The surface covered by this nanobody lay on a phosphoenolpyruvate–glycerone phosphotransferase from Bacillota. It ran from a helix bearing glutamates and a tyrosine, through an acidic loop and a largely nonpolar strand, to another helix carrying charges of both signs.

Target sequence: MIGLVIVSHSPKIAEGIVELCYEMVDEEIKIIPAGGTKDGRIGTDPIRIKEAIEKVYDEDGVGIIVDIGSSLMNAELAIELLEEKVRKKVIILDTPIVEGSISVAVQAYISNNMEDVLKAAEEARTTKKLQEQP

Starting nanobody sequence: QVQLQESGGGLVQAGGSLRLSCAASGTISKAYQMGWYRQAPGKEREFVATITSGGITDYADSVKGRFTISRDNAKNTVYLQMNSLKPEDTAVYYCAVGRVSLYFTESEVDYWGQGTQVTVSS

Backbone model:
Amino acid sequence: MIGLVIVSHSPKIAEGIVELCYEMVDEEIKIIPAGGTKDGRIGTDPIRIKEAIEKVYDEDGVGIIVDIGSSLMNAELAIELLEEKVRKKVIILDTPIVEGSISVAVQAYISNNMEDVLKAAEEARTTKKLQEQP
Amino acid sequence: QVQLQESGGGLVQAGGSLRLSCAASGTISKAYQMGWYRQAPGKEREFVATITSGGITDYADSVKGRFTISRDNAKNTVYLQMNSLKPEDTAVYYCAVGRVSLYFTESEVDYWGQGTQVTVSS
Repeated sequence: MIGLVIVSHSPKIAEGIVELCYEMVDEEIKIIPAGGTKDGRIGTDPIRIKEAIEKVYDEDGVGIIVDIGSSLMNAELAIELLEEKVRKKVIILDTPIVEGSISVAVQAYISNNMEDVLKAAEEARTTKKLQEQP
Repeated sequence: QVQLQESGGGLVQAGGSLRLSCAASGTISKAYQMGWYRQAPGKEREFVATITSGGITDYADSVKGRFTISRDNAKNTVYLQMNSLKPEDTAVYYCAVGRVSLYFTESEVDYWGQGTQVTVSS
């Protein structure tokens, strides 16, 4: 089953998002947080992200969701550090970290199909919280 | 509120095996992991193994290949199969439950068991 890695500068934000995802899906989907530095401080660490990817790795693939700033760059670096067989199965999802993680987790659980997960990520990215009146 | 009850500790000769169990009462979130710490006399408590509801496992280097953690989500019970036991495995083993994280550090443990003694004689 597709696994998910949640990357935030705040380890507490990453952990909280994992908690929210598990309110919507059952436990067989692997979702793991990879926020903060090695010392538990605010920041991101490509080695921690790489280890998280390896822990959830499945031949069906791994999706990574990032927050802001350098977290994208560090996720890209983490992917470059992976063995080729793993790297081929990993993608960074361009989606808001809260809404997107929930939507992506539900889609990965329901269909276990990366193309569907990518579509869910994109839909979450464009969905407005406030409805516009015509 | 969660209460944890360990069982399965005891005395065993080096090279032997034991199986620890930890049953949790109450509701455990799917975003929680269950695991084991141990504390030898005169030492600080140390991580042994953990397992998430989704089956992600992690082990301390000192027990890899000898210990196997498993979980029955329907029973809220975690098991630690300890094979090829050594005198240095002698400790009180504590069941630990906390939120899912990259590493299961002591600060992330929300609930502790009372502990069960494991003694490995040479």

All structures were predicted, and the effect of each sequence change was inferred from those models rather than measured. Residues were numbered sequentially along each chain, not by an antibody scheme. Each variant was built on, and compared with, the best design so far, called the incumbent.

The first variant was Val100Pro + Leu102Pro, in the binder's CDR3. Val100 had only grazed target Glu15, Ile31 and Pro33, while Leu102 had rested against target Arg48, Ala52 and Lys55 and hydrogen-bonded to Lys55 through its backbone. The model indicated impaired binding, and the starting design remained the incumbent. No reliable pose emerged from which to read new contacts. Proline restricts the backbone and lacks an amide hydrogen, so either swap may have distorted the loop.

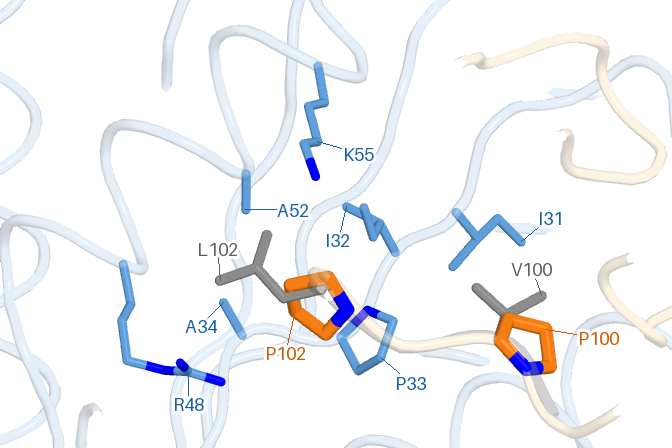
Val100Pro + Leu102Pro laid onto the earlier pose near target Ile31, Pro33, Arg48, Ala52 and Lys55, with old side chains in gray, new ones in orange and target residues in blue. In every panel, a dashed line is a polar contact in that particular model; only those that persist from model to model count as bonds in the text.

Ser53Gly removed a CDR2 side chain that had lain against Glu27 in the target's acidic loop. Per the model, binding moved upward, and the variant became the incumbent. Gly53 only brushed target Glu27 and Glu28, so added contact did not explain the gain. Glycine's small size and backbone freedom may have let CDR2 settle more comfortably beside the loop.

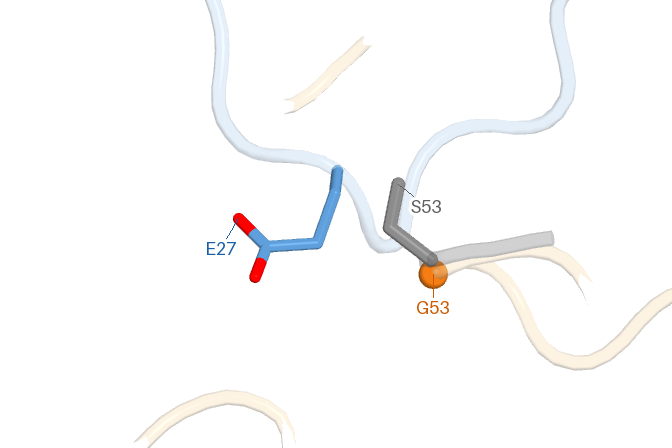
Ser53Gly beside target Glu27.

Leu102Gln + Glu108Lys altered CDR3. Leu102 had contacted target Arg48, Ala52 and Lys55, and Glu108 had sat close to the like charge of target Glu15. This variant was predicted to bind far more avidly than the incumbent, and both swaps were carried forward. Lys108 formed a salt bridge with Glu15. Gln102 lay against target Ala34 and Arg48, hydrogen-bonded to the Arg48 backbone and preserved its own backbone bond to Lys55. Turning repulsion into attraction and adding a side-chain hydrogen bond were both plausible contributors, but their shares could not be separated.

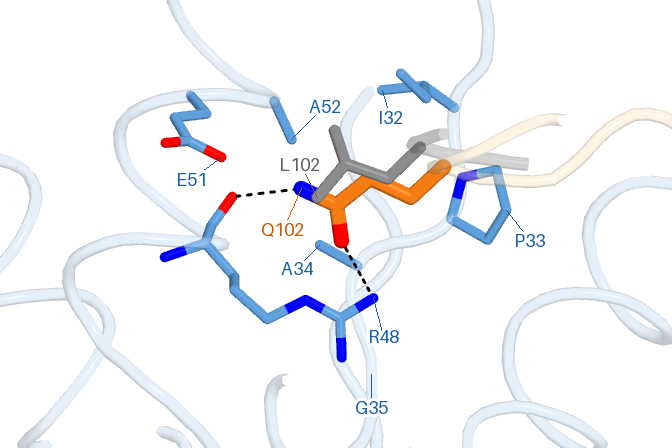
Leu102Gln among target Pro33, Ala34, Arg48, Glu51 and Ala52.

In Val100Pro + Gln102Leu, proline replaced a valine that had skimmed target Glu15, Val18, Ile31 and Pro33, and leucine replaced the glutamine that had engaged target Ala34, Arg48 and Lys55. The binder's modelled hold loosened greatly, and the incumbent stood. The variant could not be placed with confidence. Because leucine at 102 had been compatible with a defined pose before, suspicion fell on Pro100, shared with the first variant, although losing the glutamine's hydrogen bond may also have mattered.

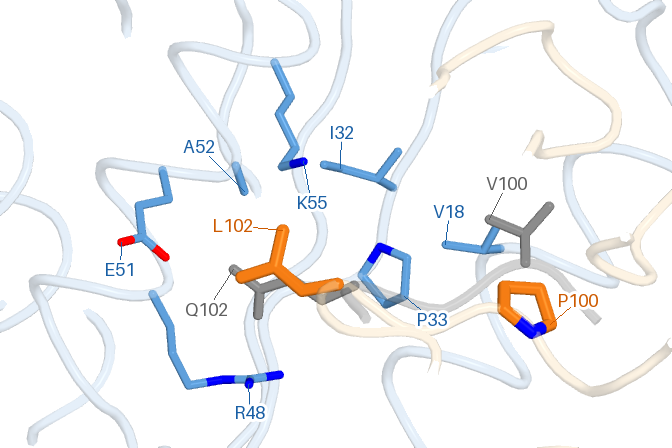
Val100Pro + Gln102Leu near target Val18, Pro33, Arg48, Ala52 and Lys55.

Ile56Gly + Asp58Met changed CDR2, where Ile56 had leaned on target Lys30 and Lys55 and Asp58 had formed a salt bridge with the same Lys55. Predicted affinity decreased sharply, and neither swap was kept. The model settled on no dependable arrangement. Glycine offered no side chain to cover the lysines' hydrocarbon stems and methionine no charge to pair with, so either loss could have been responsible.

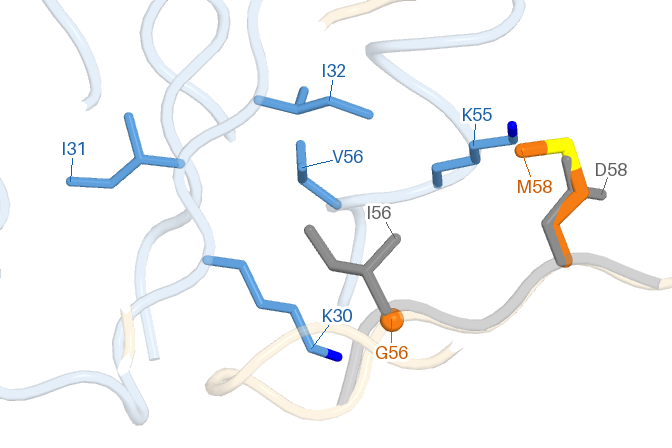
Ile56Gly + Asp58Met laid onto the earlier pose near target Lys30, Ile32, Lys55 and Val56.

Ala31Gly + Lys108Glu involved a CDR1 alanine that had nestled against target Glu19 and Tyr22, and the CDR3 lysine paired with target Glu15. The computed complex formed much less readily, leaving the incumbent in place. Gly31 retained only a faint contact with Tyr22, and Glu108 again put a negative charge beside Glu15. The result was consistent with a preference for positive charge at 108, though the missing methyl group at 31 could have shared the blame.

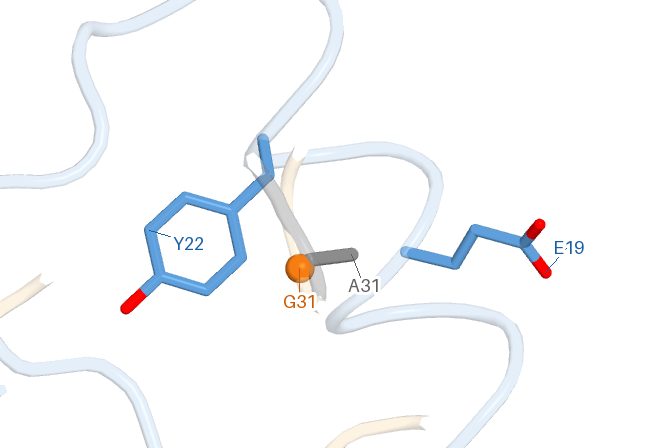
Ala31Gly beside target Glu19 and Tyr22.

Tyr103Arg replaced a CDR3 tyrosine that had lain against target Arg48 and hydrogen-bonded to target Glu51. The model indicated severely impaired binding, and the tyrosine was retained. No trustworthy pose was obtained. Arginine might in principle have paired with Glu51, but it removed the aromatic ring and brought positive charge toward target Arg48 and Lys55. As a single swap, it suggested that this position mattered in its own right.

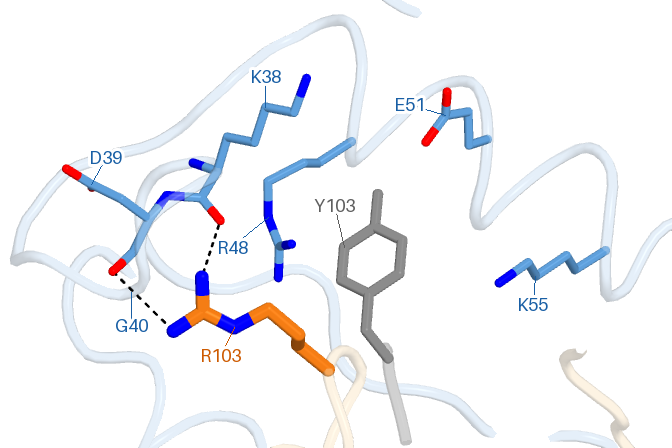
Tyr103Arg near target Arg48, Glu51 and Lys55.

Val100Ile added a carbon to the CDR3 residue that had scarcely reached target Glu15, Val18, Ile31 and Pro33. Modelled binding moved upward, and this variant took over as incumbent. Ile100 now reached target Tyr22. Elsewhere, binder Ile56 gained contact with target Val56, and binder Asp58 lay more snugly against target Lys55. The longer nonpolar side chain probably filled spare room between the target's helix and strand, with a small resettling of the binder and without proline's backbone constraint.

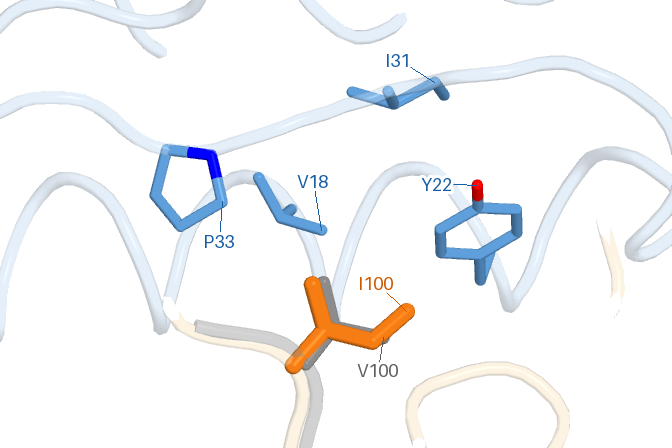
Val100Ile among target Val18, Tyr22, Ile31 and Pro33.

Gly54Asn + Lys108Asn replaced a CDR2 glycine that had made a backbone-to-backbone hydrogen bond with target Glu27, along with the lysine bridging to target Glu15. The variant was expected to bind less avidly than the incumbent and was set aside. Asn54 lay against Glu27 and hydrogen-bonded to target Tyr22 and the backbones of Glu27 and Ile29, while Asn108 made a neutral hydrogen bond to Glu15. However, binder Ile56 lost touch with target Ile32 and Val56, and framework Asn73 no longer packed against Glu27. The new bonds apparently did not make up for the lost salt bridge, the disturbed packing, or both.

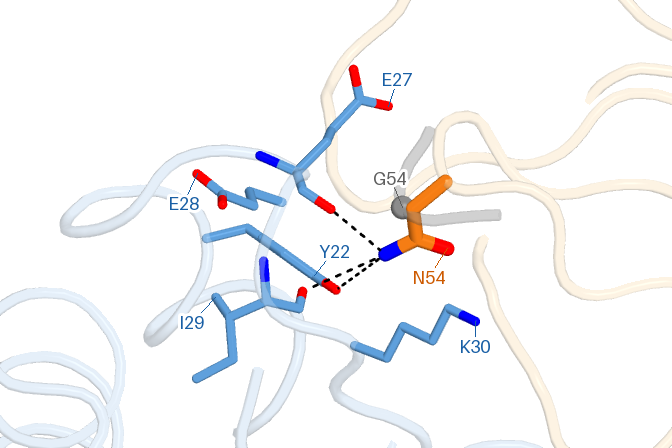
Gly54Asn near target Tyr22, Glu27, Glu28, Ile29 and Lys30.

Lys30Gly removed a side chain from the binder's CDR1. This lysine had hydrogen-bonded to the backbones of target Tyr22 and Val25 and stretched across Tyr22, Asp26 and Glu27. The predicted hold on the target stayed about the same, and the incumbent was kept. Gly30 made only glancing contact with Tyr22 and Glu27. The lysine's contacts thus seemed to bring little net benefit, perhaps because immobilizing and partly desolvating a flexible, charged side chain cost about as much as they returned.

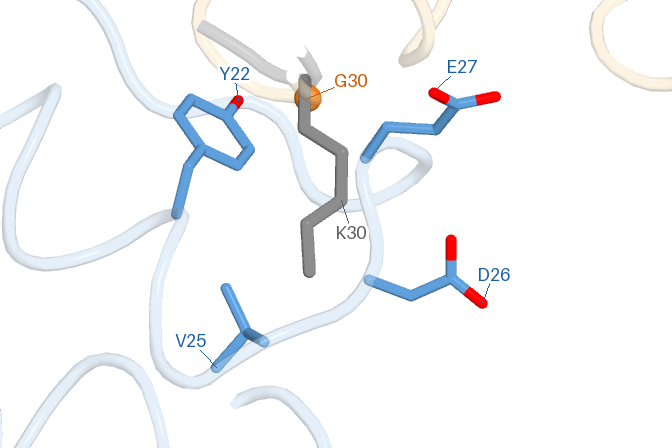
Binder Lys30Gly near target Tyr22, Val25, Asp26 and Glu27.

Gly54Ala + Gly55Pro changed adjacent CDR2 glycines. Gly54 had bonded to the backbone of target Glu27, and Gly55 had lightly touched target Lys30. Computed affinity increased, and both swaps entered the incumbent. Ala54 preserved the backbone bond and added contact with target Lys30, which Pro55 still only grazed. The added methyl group, a stiffer turn that favored the bound shape, or both may have accounted for the gain.

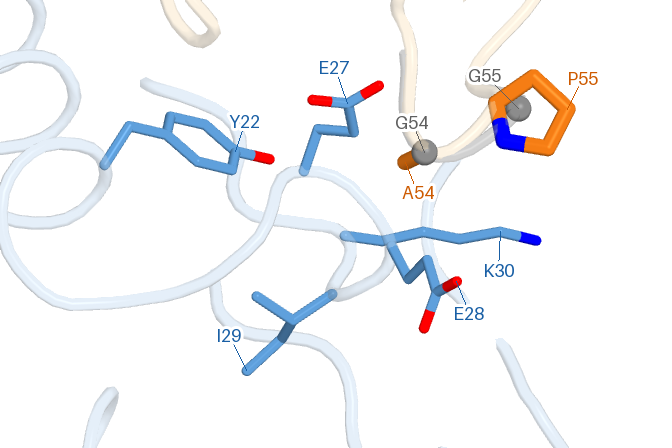
Gly54Ala + Gly55Pro beside target Tyr22, Glu27, Glu28, Ile29 and Lys30.

Lys30Val returned to the binder's CDR1 lysine, which still lay over target Tyr22, Asp26 and Glu27 and bonded to the backbones of Tyr22 and Val25. In the model the binder now engaged the target less readily, so lysine stayed. Val30 touched Tyr22 and Glu27 but made no hydrogen bonds. Since glycine had been tolerated in the preceding incumbent, lost bonds alone were an unlikely explanation. A branched, nonpolar side chain may have suited the CDR1 backbone or the acidic surroundings poorly.

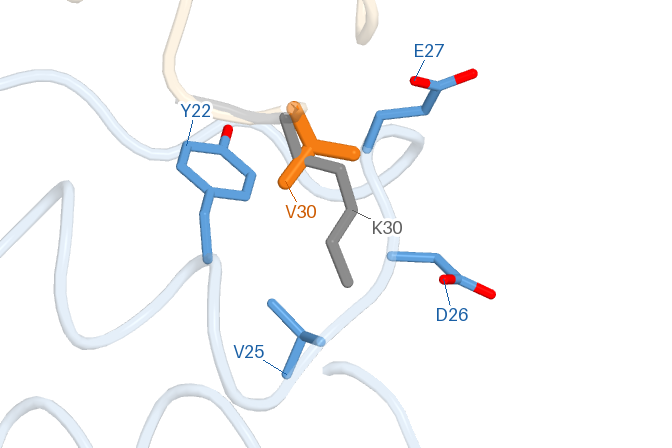
Binder Lys30Val near target Tyr22, Val25, Asp26 and Glu27.

Ala31Trp placed a large aromatic group where the CDR1 alanine had met target Glu19 and Tyr22. The model indicated weaker binding, and the swap was not adopted. Trp31 contacted both residues, reached target Glu23 and hydrogen-bonded to Glu19, so the contacts did not explain the decline. Its bulk may have crowded the helix or shielded the glutamates from water.

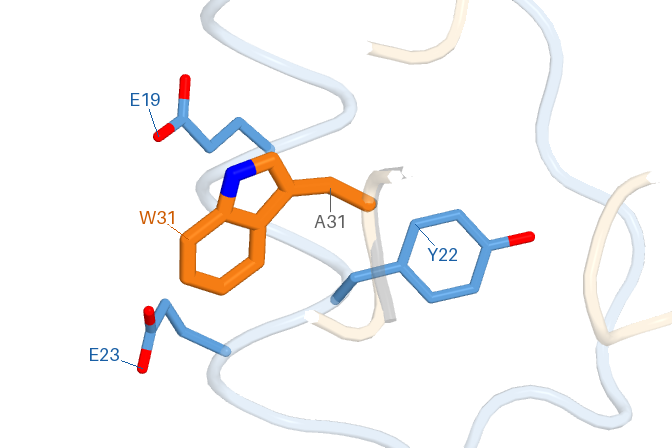
Ala31Trp against target Glu19, Tyr22 and Glu23.

Asp58Leu + Ser101Pro replaced the CDR2 aspartate that had lain against and formed a salt bridge with target Lys55, and a CDR3 serine that had touched target Glu15. Predicted binding moved steeply downward, and the incumbent was unchanged. The binder's position became uncertain. The result echoed earlier variants that removed the charge at 58 or put proline into CDR3, but could not distinguish those causes.

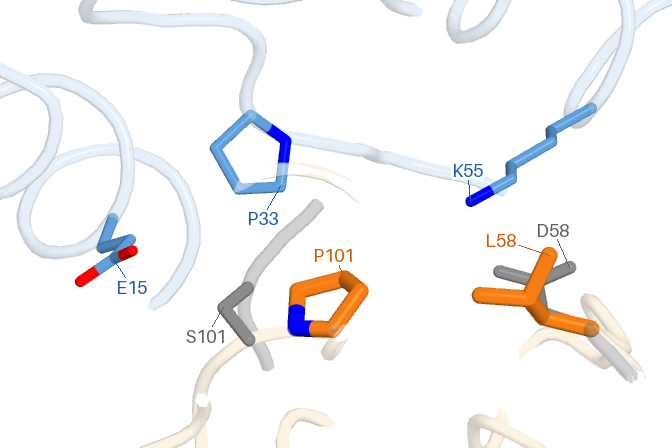
Asp58Leu + Ser101Pro laid onto the earlier pose near target Glu15, Pro33 and Lys55.

Ala54Phe + Tyr103Trp enlarged residues in CDR2 and CDR3. Ala54 had bonded to the backbone of target Glu27 and touched target Lys30, while Tyr103 had engaged target Arg48 and Glu51. The variant was expected to bind far less avidly than the incumbent and was dropped. It yielded no well-defined complex. Phenylalanine may have been too large for the close approach to the acidic loop, and tryptophan lacked tyrosine's hydroxyl, but neither swap was tested alone.

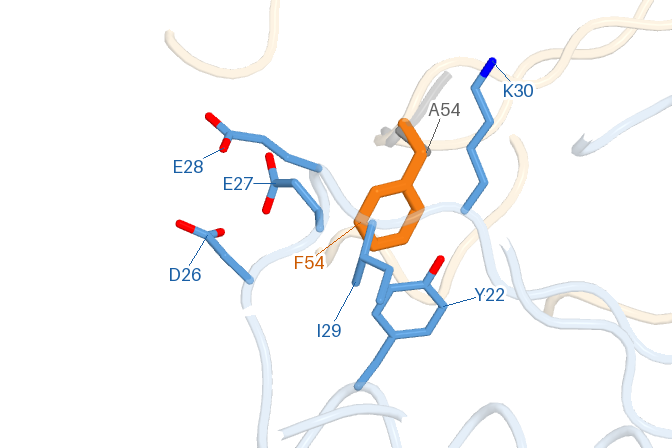
Ala54Phe laid onto the earlier pose near target Tyr22, Glu27, Ile29 and Lys30.

The best design overall carried Ser53Gly + Gly54Ala + Gly55Pro + Val100Ile + Leu102Gln + Glu108Lys. It was predicted to bind far better than the starting nanobody, with a confidently modelled interface.

Final nanobody sequence: QVQLQESGGGLVQAGGSLRLSCAASGTISKAYQMGWYRQAPGKEREFVATITGAPITDYADSVKGRFTISRDNAKNTVYLQMNSLKPEDTAVYYCAVGRISQYFTESKVDYWGQGTQVTVSS

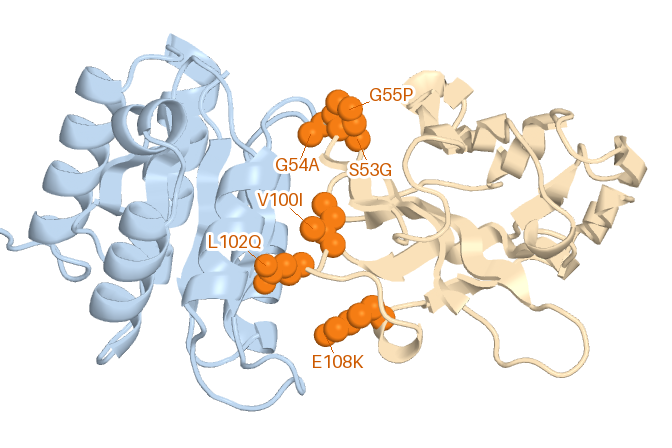
The whole final complex, with the target in pale blue, the binder in pale orange and side chains differing from the start as orange spheres.

In the binder's CDR3, the predictions favored isoleucine at 100 against target Tyr22 and Pro33, and tyrosine at 103 against target Arg48 and Glu51. They also favored, as a pair, glutamine at 102 to bond with the target's Arg48 backbone and lysine at 108 opposite target Glu15. In CDR2 they favored a compact Gly53–Ala54–Pro55 turn that kept the backbone bond to target Glu27, a residue also held by framework Asn73. Nonpolar Ile56 and acidic Asp58 appeared worth keeping around target Lys55, although they were changed only in combined swaps. In CDR1, alanine suited position 31, and position 30 accepted lysine or glycine.

The predictions argued against binder Val30, Trp31 and Arg103 individually. With less certainty, because other swaps accompanied them, they discouraged proline at 100 to 102, glycine at 31 or 56, a large residue at 54, tryptophan at 103, a nonpolar residue at 58 and loss of the positive charge at 108. Overall, they favored matched charges and modest, well-fitting side chains over added bulk or extra contacts for their own sake.